Scientist: How can a helical minibinder cover a site where exposed hydrophobic side chains lie among charged ones? The target is a 4Fe-4S ferredoxin-type domain-containing protein from Campylobacteraceae.

Target: MLKRFQKTIYPPYFSGKFECLECEAPCVTSCDKNLIKLKENFVYFEPNEFGCDFCKKCAIACQENQKNTLNLDFSAKINAVAKIEITSCLAWNDTMCYNCYEVCKFRAIEYFGVFKPTINENCVGCGECVGACFNEALSLKGVAF

Starting binder: MHRVLRRYRKIKRKFRKFVKAKRSGTLSEEELEEFREEVRRFAEELIREIESADDEQARMLYRQLRQLLQLLQILQN

Colleague: It has to match both kinds of chemistry, here using its first and third helices. All structures and effects on binding are computed, not measured.

Scientist: In helix 3, binder Gln70 touches target Asn99 and Phe134 and hydrogen-bonds to Glu102. What does Gln70 to Asn do?

Colleague: Predicted binding is stronger, so this mutant becomes the incumbent, the design to build on and beat. The shorter amide hydrogen-bonds to both target Asn99 and Glu102, which may explain the gain.

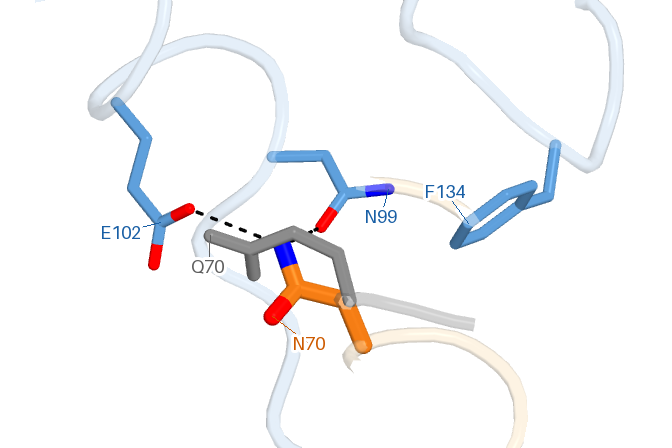
Gln70 to Asn, with the old side chain gray, the new one orange, and target Asn99, Glu102 and Phe134 blue. These views use one predicted model apiece and draw its polar contacts as dashes; the description keeps to bonds found in a majority of the models.

Scientist: And Gln73 to Arg, further along, where the glutamine has no lasting contact?

Colleague: It is predicted to be neutral and is not kept. Arginine forms a salt bridge with target Glu102, perhaps too exposed to add much.

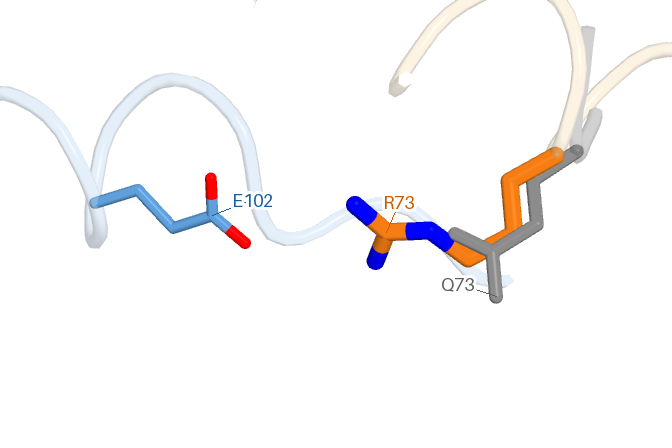
Gln73 to Arg beside target Glu102.

Scientist: Binder Gln64 rests against target Phe50. What about Gln64 to Leu?

Colleague: That is predicted to be beneficial, and Leu64 joins Asn70 in the incumbent. Leucine meets the same ring, probably offering it a better nonpolar partner, although two hydrogen bonds elsewhere disappear.

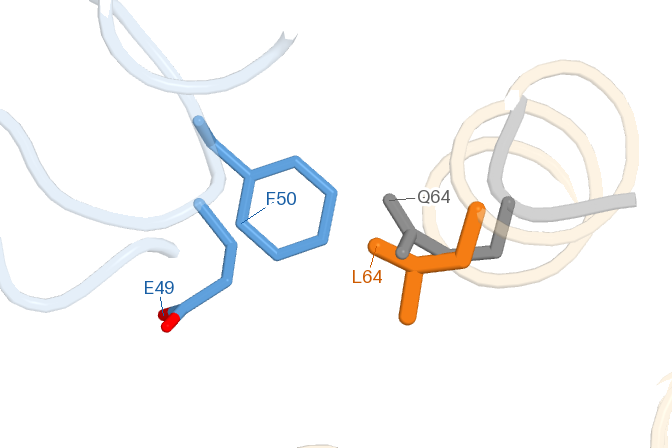
Gln64 to Leu with target Glu49 and Phe50.

Scientist: In helix 1, binder Lys10 has no steady partner. Does Lys10 to Arg matter?

Colleague: Predicted binding is about the same, and lysine stays. Arginine does not engage the target either.

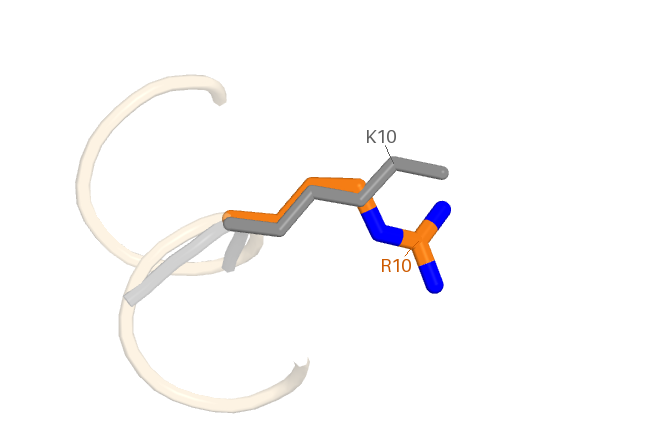
Lys10 to Arg, with no target residue close enough to draw.

Scientist: Binder Met60, in helix 3, lies against target Lys33 and Phe50. How does Met60 to Lys fare?

Colleague: The prediction is neutral, so the incumbent stands. Lysine still reaches target Phe50 and hydrogen-bonds to the Asp32 backbone. Its long chain plausibly substitutes for methionine's.

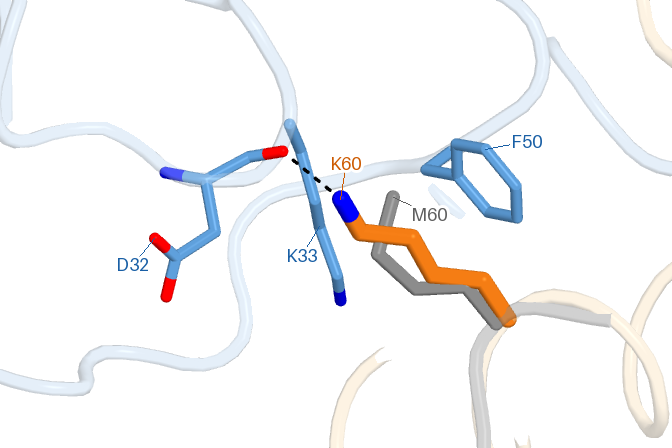
Met60 to Lys with target Asp32, Lys33 and Phe50.

Scientist: And Met60 to Val, facing those same residues?

Colleague: Predicted binding is weaker, so methionine stays. Valine touches target Phe50 but not Lys33, and binder Glu56 loses contacts too. Since lysine is tolerated, reach seems more important here than hydrophobicity.

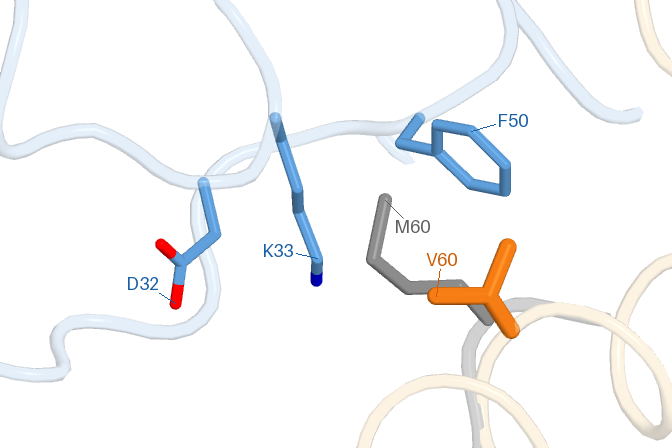
Met60 to Val with target Asp32, Lys33 and Phe50.

Scientist: The incumbent's Arg23, in helix 1, hydrogen-bonds to the backbone of target Thr87. What of Arg23 to Lys?

Colleague: It makes no real difference to predicted binding and is set aside. Lysine loses the bond and finds no replacement.

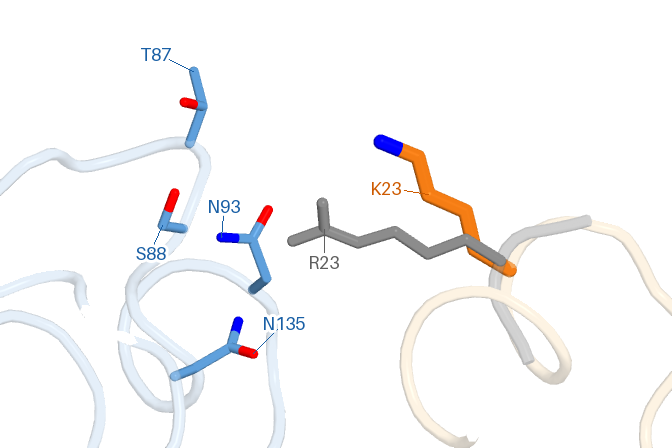
Arg23 to Lys near target Thr87, Ser88, Asn93 and Asn135.

Scientist: What if the charge goes, with Arg23 to Gln?

Colleague: That is also predicted to be neutral and is dropped. Glutamine has no stable contact, suggesting that neither the bond nor the charge contributes much.

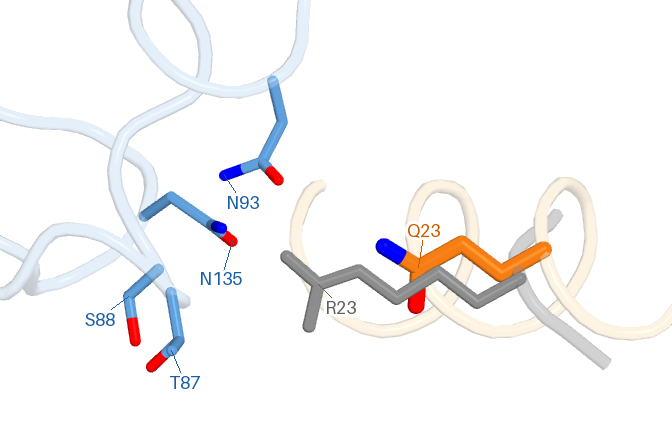
Arg23 to Gln near target Thr87, Ser88, Asn93 and Asn135.

Scientist: One turn away, binder Val19 touches target Leu90 and Asn135. What does Val19 to Gln do?

Colleague: Predicted binding holds level, and valine is retained. Glutamine keeps target Leu90, while binder Phe15 picks up target Asn135, possibly compensating.

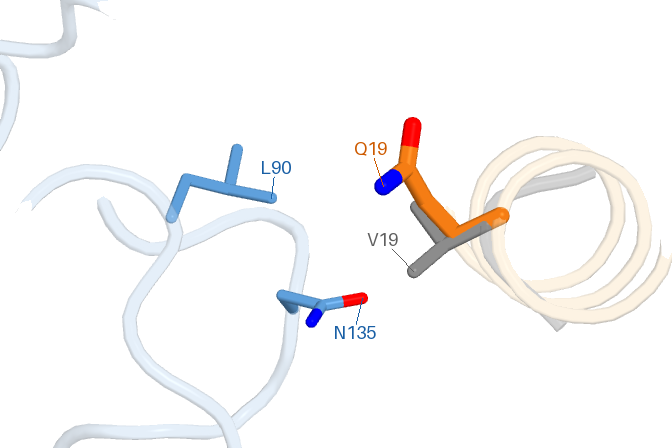
Val19 to Gln with target Leu90 and Asn135.

Scientist: Binder Phe15 itself sits against target Leu90 and Phe134. What about Phe15 to Gln?

Colleague: The mutation is predicted to be deleterious and is discarded. Glutamine only grazes those residues, so the large nonpolar ring is probably needed to cover them.

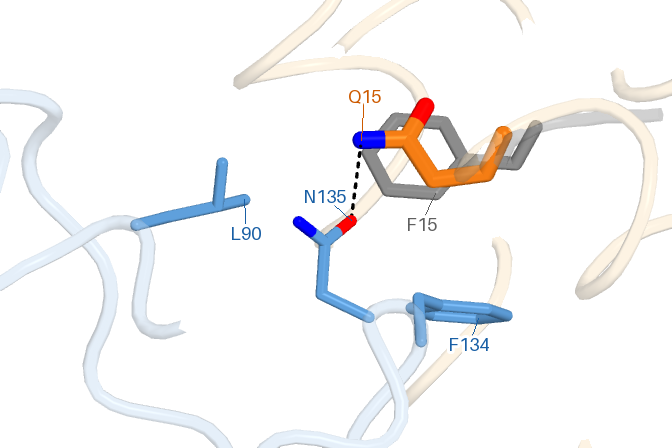
Phe15 to Gln with target Leu90, Phe134 and Asn135.

Scientist: Earlier in that helix, binder Arg9 forms a salt bridge with target Glu49. And Arg9 to Asn?

Colleague: The incumbent stays, as predicted binding is similar. Asparagine hydrogen-bonds to the same glutamate, and binder Lys12 gains a bond to the backbone of target Gly131. Together these may offset the lost bridge.

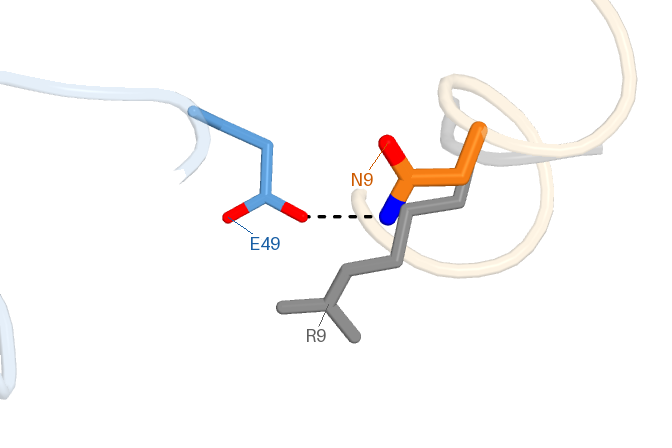
Arg9 to Asn beside target Glu49.

Scientist: Back at the arginine bonded to target Thr87, how does Arg23 to Leu do?

Colleague: It is predicted to be neutral and is not adopted. Leucine makes no persistent contact. With charged, polar and nonpolar replacements all tolerated, this position looks peripheral.

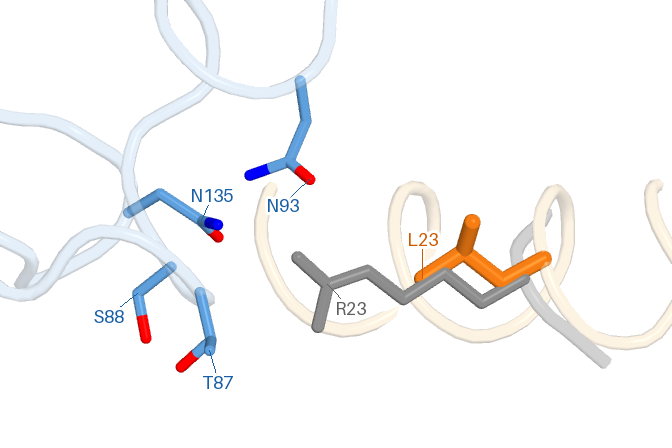
Arg23 to Leu near target Thr87, Ser88, Asn93 and Asn135.

Scientist: In helix 3, binder Arg66 pairs its charge with target Glu102. What follows from Arg66 to Tyr?

Colleague: Little changes in predicted binding, so arginine remains. Tyrosine lies against that glutamate and hydrogen-bonds to it, apparently a fair exchange for the salt bridge.

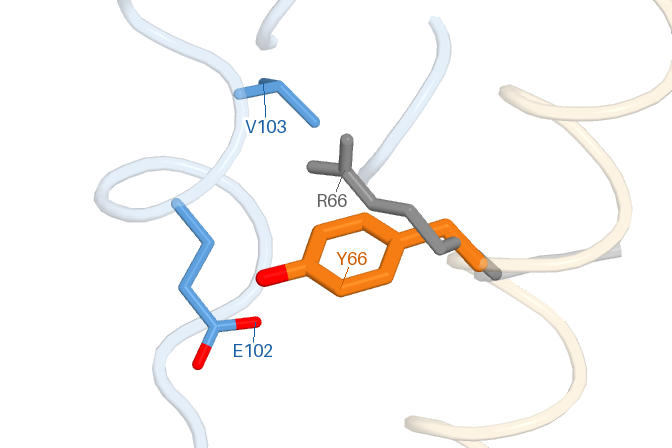
Arg66 to Tyr with target Glu102 and Val103.

Scientist: Its neighbor Gln67 touches target Ala132 and Phe134. What about Gln67 to Tyr?

Colleague: This mutant has weaker predicted binding and is rejected. Tyrosine keeps both contacts and adds target Gly131, while binder Arg63 loses its bond to the backbone of target Glu49. The rigid ring may disturb its surroundings, but other contacts are gained, so the cause is unclear.

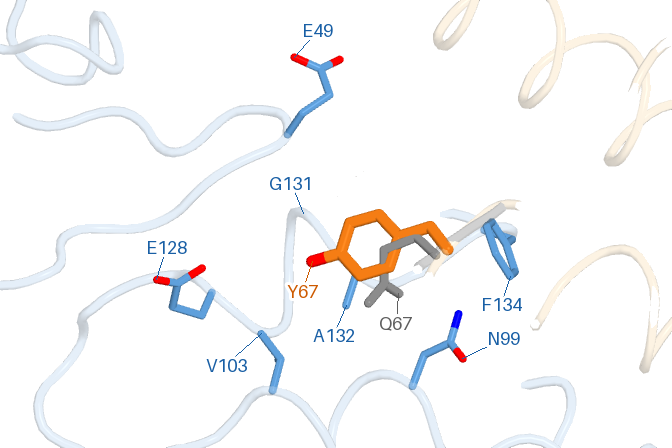
Gln67 to Tyr with target residues including Glu49, Gly131, Ala132 and Phe134.

Scientist: Binder Asn70 hydrogen-bonds to target Asn99 and Glu102. What happens on reverting Asn70 to Gln?

Colleague: The reversion is predicted to be neutral, and asparagine is kept. Glutamine touches both residues without those bonds. That tempers the earlier explanation: with binder Leu64 present, asparagine has no clear advantage, and the contacts don't say why.

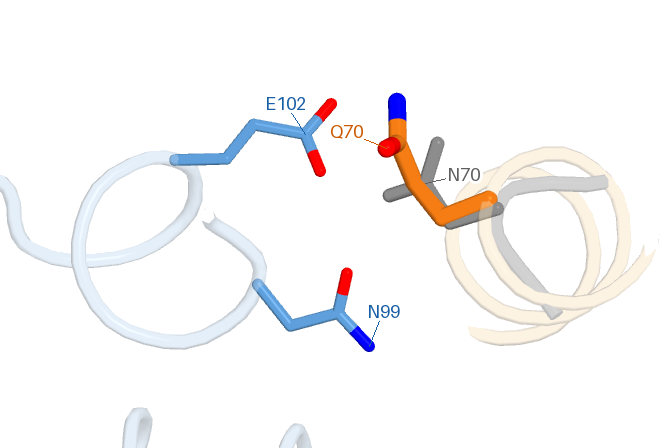
Asn70 to Gln with target Asn99 and Glu102.

Scientist: Binder Tyr8, in helix 1, contacts target Glu49 and Phe134. How does Tyr8 to Lys fare?

Colleague: Binding is predicted to weaken, so tyrosine stays. Lysine keeps both partners, forms a salt bridge with target Glu49 and bonds to the Gly131 backbone. However, binder Arg9 and Arg63 lose contacts around target Glu49 and Phe50. Another positive charge may compete with those already there, or the ring itself may matter.

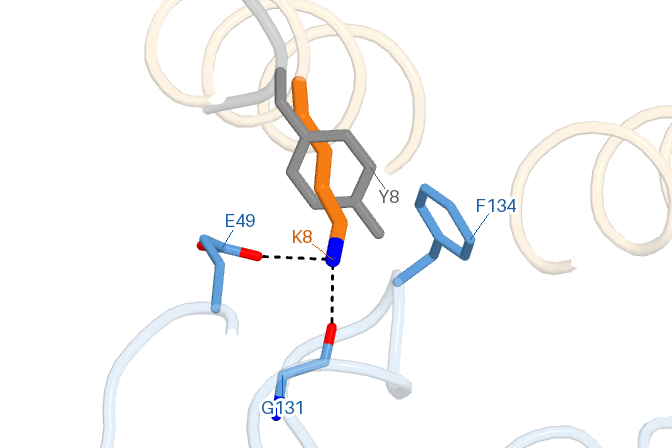
Tyr8 to Lys with target Glu49, Gly131 and Phe134.

Scientist: And Gln67 to Met, replacing the glutamine against target Ala132 and Phe134?

Colleague: Predicted binding is stronger, making this the incumbent. Methionine keeps both contacts and extends to target Asn99 and Val103. Binder Lys12 also gains a salt bridge to target Glu49, and binder Arg63 a bond to the backbone of target Glu128. A flexible nonpolar chain likely fits this spot better than an amide or a bulky ring.

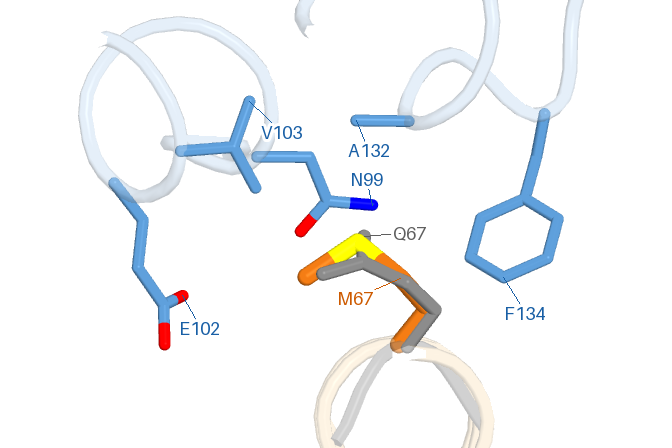
Gln67 to Met with target Asn99, Glu102, Val103, Ala132 and Phe134.

Scientist: Which design is best overall?

Colleague: The one carrying Gln64 to Leu, Gln67 to Met and Gln70 to Asn. Its predicted binding is far stronger than the starting design's, and its interface is modelled with confidence.

Final binder: MHRVLRRYRKIKRKFRKFVKAKRSGTLSEEELEEFREEVRRFAEELIREIESADDEQARMLYRLLRMLLNLLQILQN

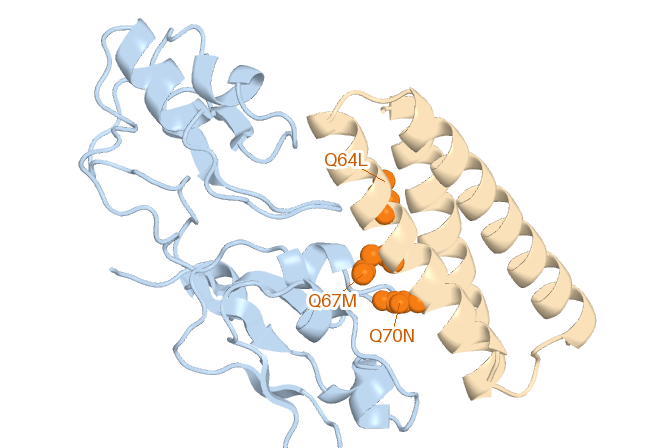
The final complex, with the target pale blue, the binder pale orange and the mutated side chains as orange spheres.

Scientist: So what does this target want from a binder?

Colleague: The predictions favor well-fitted nonpolar side chains on its hydrophobic patches: phenylalanine at binder position 15 against target Leu90 and Phe134, leucine at 64 against target Phe50, and methionine at 67 among target Val103, Ala132 and Phe134. They also favor a long side chain at binder position 60 and keeping tyrosine at 8. Asparagine at 70 suits target Asn99 and Glu102, though its edge over glutamine is uncertain.

On the binder, they argue against glutamine at 15, short branched valine at 60, bulky tyrosine at 67 and lysine at 8. Positions 9, 10, 19, 23, 66 and 73 tolerate the replacements tried, and an added salt bridge does not by itself ensure stronger predicted binding.